# Nanobody variants against ribosomal protein uS5 of Campylobacter jejuni

The target is uS5, a protein of the small ribosomal subunit, from Campylobacter jejuni subsp. jejuni serotype O:6. Its binding site spans strands, helices and adjoining loops, with hydrophobic side chains set among charged ones.

Target sequence: MEKYNREEFEEVIVDIGRVTKVVKGGRRFRFTALVIVGNRKGLVGVGYGKAKEVPDAIRKAVDDAFKNIVEVKTKGSTIAHDVEVKYNASRILLKPASEGTGVIAGGSTRPIVELAGIKDILTKSLGSNNSANVVRATIKALTMLKG

Starting nanobody, 126 residues: EVQLVESGGGVVQPGGSLRLSCAASGFTYPFAIEYWYRQAAGIERELIASINPFGKTEYVDSVKGRFTISRDNSENTMYLQMNSLRAEDTGLYYCARLDVRLVSGYYFLIPDAFYWGQGTLVTVSS

Structure prediction before any mutation:
């Protein structure tokens, strides 16, 4: 029995990519997938998958995401306090926002906070805009929220 | 049921051109990331081009500048224009489609929504 009922989660593709590996007999390509899963009720995860075919990479990324679900502590429709975090070359700043502000986020940060169920938040991405690093930094920042 | 049907394959001389078509039907979701793959004898099937719902295209280096992927949404048909064909382009060409739900700029996953066509043969020989 899975720990989570996946029917309660939405799954978003952040990126589908490729990597090339030189092996005996020529070149081999592997697809990569970066996905976010969330229930909009405080549970969100990010996963990465690599496979010979796109559907397999996605399946692996979804499975990986469900192994890495984190609980996000919110305060009403927003977060309780500022958080700034660095992950590799990416820096993410999260700030509380008043009701009605909406989600002020770009790129790969936006789906994470929305799937976590945050309705009002200010975010800023500083440094590298690499999707994988931004996603990891955002998740790390959300885990630092104390409620 | 989603069905993809390739057409336009054939025999062509080096330096020639062909236009492949991939007609899609039976899909419930109007948005997809679409792909062309090819498979030469004795080699694993390889991705050669893709197009996302917004028209952004990507190509592998070996076809960049020679092949153009495009889409006609009114006919639900994807195309691969192949110019300056070489003997190494010989193979079976497949289209593929990943259906997605596009909501507020996000690609939401749909379970088991990746589909293959049956392939169309391209032979480049003098």

Residues are numbered sequentially along each chain, without an antibody numbering scheme. All structures, and all gains, losses and neutral effects, are computational estimates rather than measurements. Each mutant is built on the running best and compared with it.

## 1. S104→R, Y106→M and Y107→V

All three edits lie in CDR3. Binder S104 has no stable contact, Y106 lies against target V12, R110, P111 and E114 and hydrogen-bonds to E114, and Y107 meets target I13 through packing and a backbone hydrogen bond.

Predicted binding is much stronger, and this mutant becomes the running best. R104 forms a salt bridge with target E114, although it sits near the like-charged target R40. M106 rests on target R110, P111 and E114, while V107 keeps both links to I13. Elsewhere, binder R101 pairs with target E10, and binder F108 reaches target L115. Slimmer side chains may help the loop settle, but no single edit can be credited.

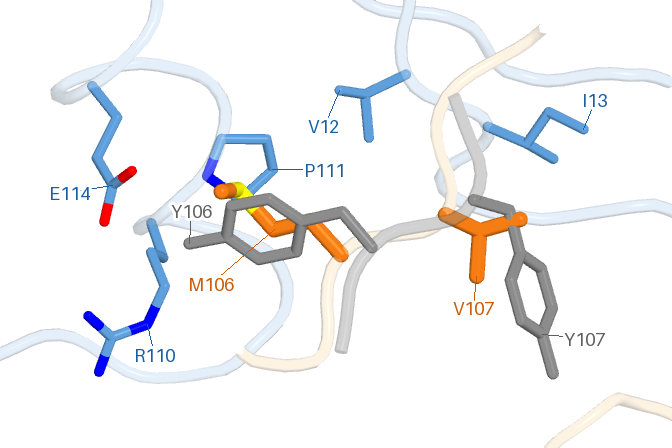
Y106→M and Y107→V, with old side chains in gray, new ones in orange, and target V12, I13, R110, P111 and E114 in blue. The close-ups each come from a single predicted structure, whose polar contacts are dashed; only those that persist from model to model count as bonds in the text.

## 2. V107→F and F108→M

In CDR3, V107 pairs with the backbone of target I13, and F108 lies against target E10, V12 and L115.

The modelled interaction gets much weaker, so both edits are dropped. The binder cannot be placed reliably, leaving its new contacts unknown. Loss of the ring at 108 is a plausible cause, though the edit at 107 may contribute.

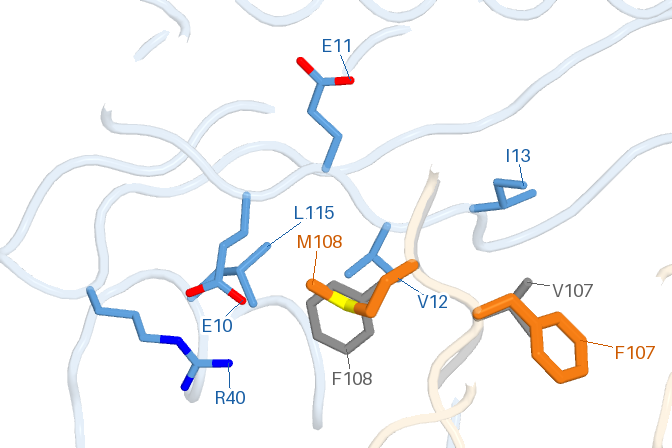
V107→F and F108→M, with target E10, E11, V12, I13, R40 and L115.

## 3. M106→F

This edit replaces the CDR3 methionine that covers target helix residues R110, P111 and E114.

The calculation strongly disfavors the mutant, and M106 stays. F106 touches the same residues plus target V12, but distant contacts shift: binder Y37 moves from target F31 to E53, and binder E44 loses its salt bridge with target K52. A rigid ring with no polar group to offer E114 may fit only by displacing the nanobody.

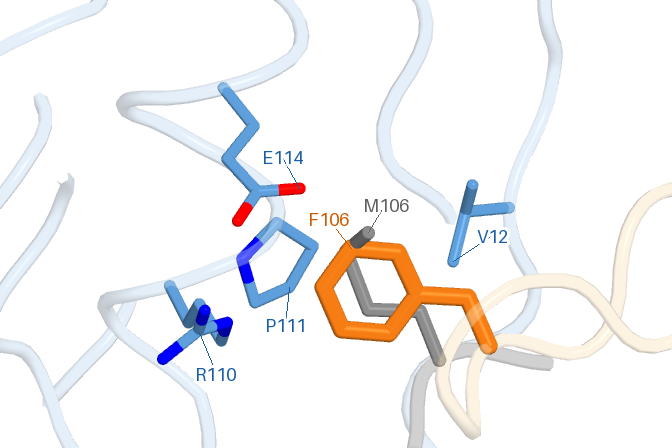
M106→F, with target V12, R110, P111 and E114.

## 4. M106→Y and L109→N

Within CDR3, M106 sits on target R110, P111 and E114. L109 bonds to the backbone of target E11 and nestles against E11, I13 and I58.

Predicted binding is essentially unchanged, and the running best stands. Y106 hydrogen-bonds to target R110 and E114, which may explain why tyrosine is tolerated where phenylalanine is not. N109 keeps the backbone bond and adds a hydrogen bond to E11, but loses I58. The salt bridges of binder R101 and R104 also disappear, so gains and losses may cancel.

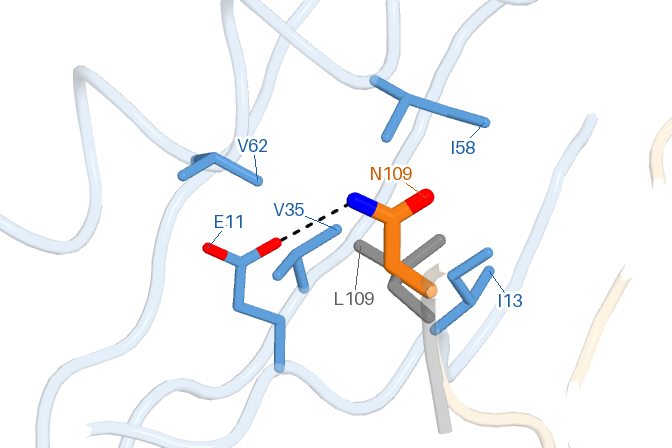
L109→N, with target E11, I13, V35, I58 and V62.

## 5. E58→D

Binder E58, in CDR2, has no lasting contact with the target. The edit shortens it by one methylene group and preserves its charge.

The modelled interaction gets stronger, and D58 is carried forward. It forms a salt bridge with target R18, and neighboring binder Y59 gains a backbone hydrogen bond to the same arginine. The shorter side chain probably holds its carboxylate in a better position for pairing.

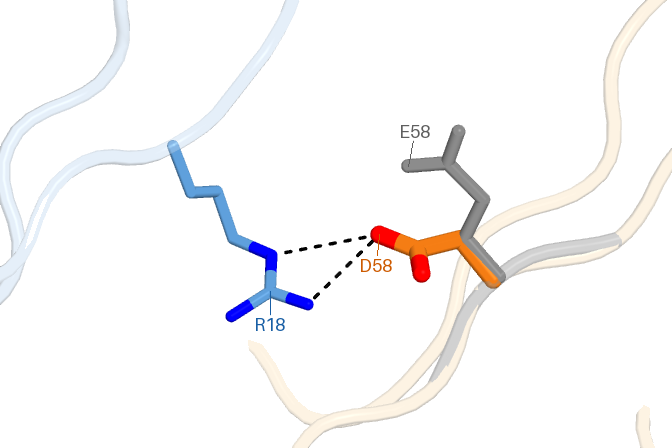
E58→D, with target R18.

## 6. D58→Y and F108→D

CDR2 residue D58 pairs with target R18, while CDR3 residue F108 contacts target E10, V12 and L115.

Predicted binding is far weaker, and neither edit is kept. No dependable model of the complex emerges. The edits remove a salt bridge and put a carboxylate where a ring lay beside acidic E10, and either change could account for the loss.

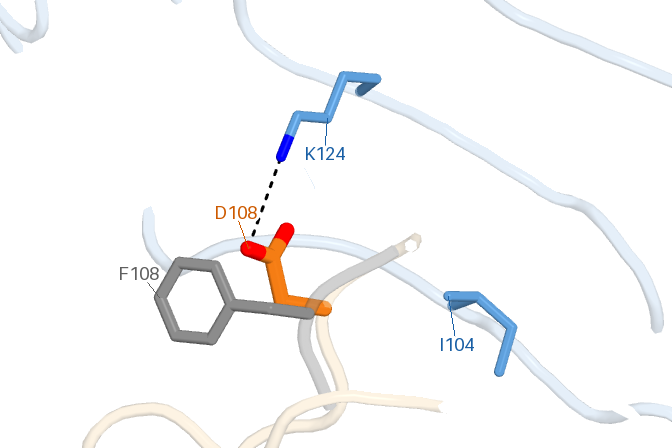
F108→D, with the previous binder superposed on the new pose and target I104 and K124 drawn.

## 7. V103→I

V103 belongs to CDR3 but makes no consistent contact with the target.

The calculation is indifferent to this edit, and valine is retained. I103 also finds no partner, which fits the neutral result. Elsewhere, binder D61 gains a salt bridge with target R27, and binder F108 loses target L115.

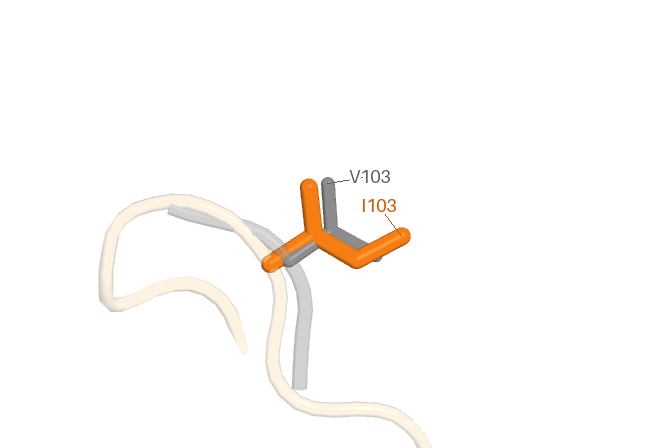
V103→I, with no target residue close enough to draw.

## 8. R104→D

This edit reverses the charge of a CDR3 residue that pairs with target E114 and lies near target R40.

The modelled interaction stays about level, so R104 remains. D104 has no stable partner, and contacts shift elsewhere, with binder E46 and S62 engaging target R27. The arginine's salt bridge seems to be worth little overall, perhaps because repulsion from R40 offsets it.

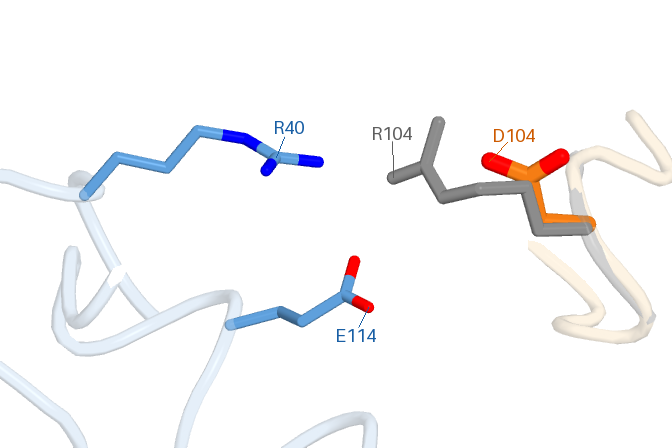
R104→D, with target R40 and E114.

## 9. A32→S

The edit adds a hydroxyl to CDR1 residue A32, which has no regular partner on the target.

Predicted binding holds about steady, and the edit is not adopted. S32 likewise stays out of contact, probably explaining the lack of effect. Other changes, including a hydrogen bond from binder Y37 to target E53 and the separation of binder L98 from target I58, bring no net gain.

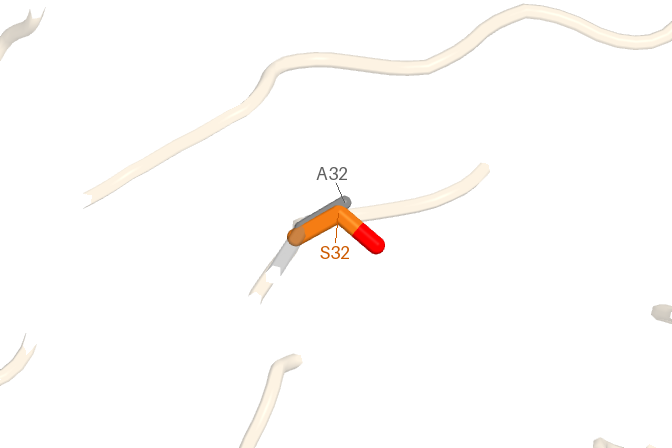
A32→S, with no target residue near enough to show.

## 10. L98→F, V100→Y and F108→K

Among these CDR3 residues, L98 rests on target I58, V100 only grazes target I13, and F108 covers target E10, V12 and L115.

This mutant is heavily disfavored by the calculation and is set aside. Its placement is too uncertain for contacts to be read. All three mutants that replace F108 fare very poorly, suggesting that the ring anchors the loop, although each carries other edits too.

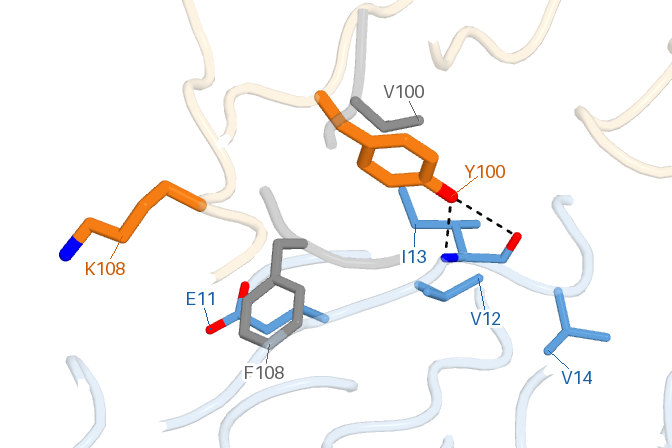
F108→K and V100→Y, with the previous binder superposed on the new pose and target E11, V12, I13 and V14 drawn.

## 11. F31→D

Binder F31 is a CDR1 aromatic residue with no persistent target contact.

Predicted binding is slightly stronger, and D31 joins the running best. The aspartate makes no stable contact either, so the contacts do not explain this small gain.

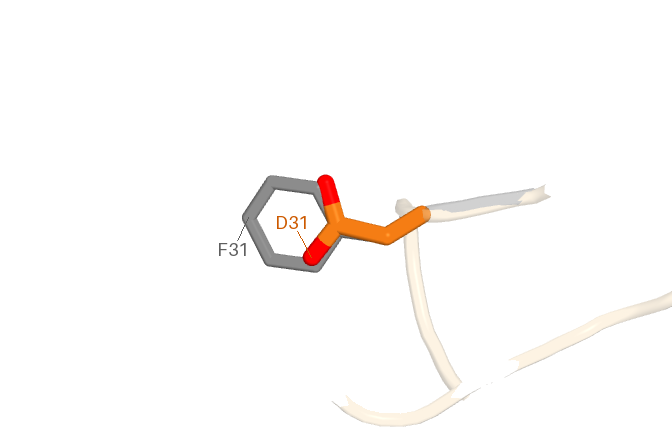
Binder F31→D, with no target residue within drawing distance.

## 12. R101→P

Although CDR3 residue R101 pairs with target E10 in mutant 1, it has no steady partner in the running best.

The modelled interaction becomes much weaker, and arginine is kept. P101 does not engage the target, while binder V107 loses its packing against target I13 and binder F108 loses target L115. Proline restricts the backbone and lacks an amide hydrogen, so it may distort the loop that presents those residues.

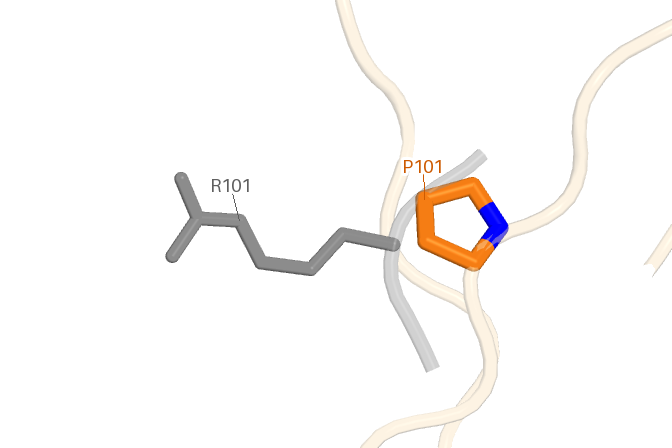
R101→P, with no target residue close enough to appear.

## 13. I33→H and R104→A

CDR1 residue I33 only brushes target I16. In CDR3, R104 bridges to target E114 while sitting close to target R40.

The calculation favors this mutant, which becomes the running best. H33 now lies against I16, and A104 makes only glancing contact with target R110. Binder V107 and F108 lose their packing against target I13 and L115, respectively, so those losses alone are unlikely to explain mutant 12. The gain may come from the histidine ring covering I16, from relief of repulsion near R40, or from both.

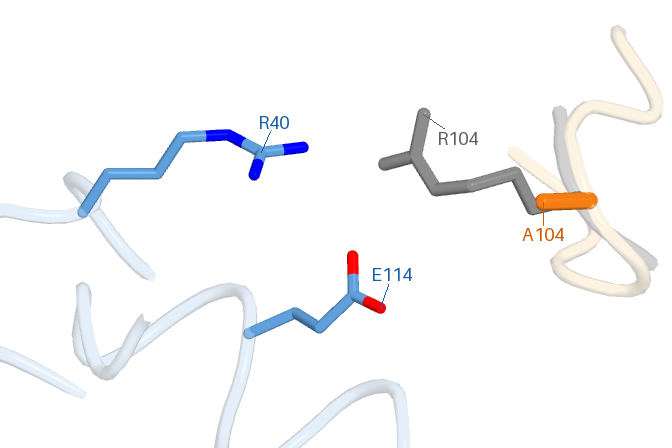
R104→A, with target R40 and E114.

## 14. F114→Y

Binder F114, near the end of CDR3, sits against target helix residues V54 and P55.

There is no appreciable change in predicted binding, and phenylalanine stays. Y114 touches the same pair, suggesting that the ring provides the contact and the hydroxyl adds little.

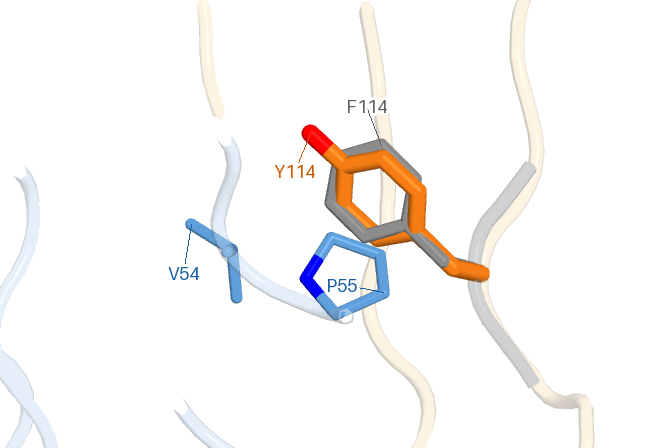
F114→Y, with target V54 and P55.

## The final design and the target's preferences

Mutant 13 is the overall best, with predicted binding far stronger than that of the start and a confidently modelled interface. Its net edits are F31→D, I33→H, E58→D, S104→A, Y106→M and Y107→V.

Final sequence: EVQLVESGGGVVQPGGSLRLSCAASGFTYPDAHEYWYRQAAGIERELIASINPFGKTDYVDSVKGRFTISRDNSENTMYLQMNSLRAEDTGLYYCARLDVRLVAGMVFLIPDAFYWGQGTLVTVSS

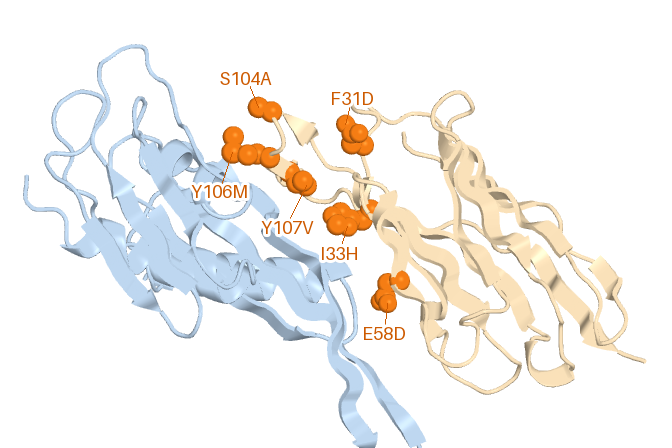
The final complex, with the target in pale blue, the binder in pale orange and side chains that differ from the start as orange spheres.

The predictions favor a CDR3 that runs along the target strand, with binder positions 107 and 109 hydrogen-bonded to the backbone of target I13 and E11. The best combination has valine at 107, phenylalanine at 108 against target E10 and V12, and leucine at 109 reaching target I58. Flexible methionine at 106 suits the helix around target P111, and tyrosine is tolerated there alongside N109. On the other helix, binder L98 meets target I58, and either phenylalanine or tyrosine at binder position 114 covers target V54 and P55.

Outside CDR3, the calculation favors a short acidic side chain at binder position 58 for target R18, and histidine at 33 against target I16 when combined with alanine at 104. Binder Y35, L47 and E44 complete the modelled interface at target V54, F31 and K52, respectively, but no edit tests them.

The predictions argue against phenylalanine at 106, proline at 101 and, on the evidence of combined edits, replacing F108. Extra hydrogen bonds or salt bridges do not by themselves ensure stronger predicted binding.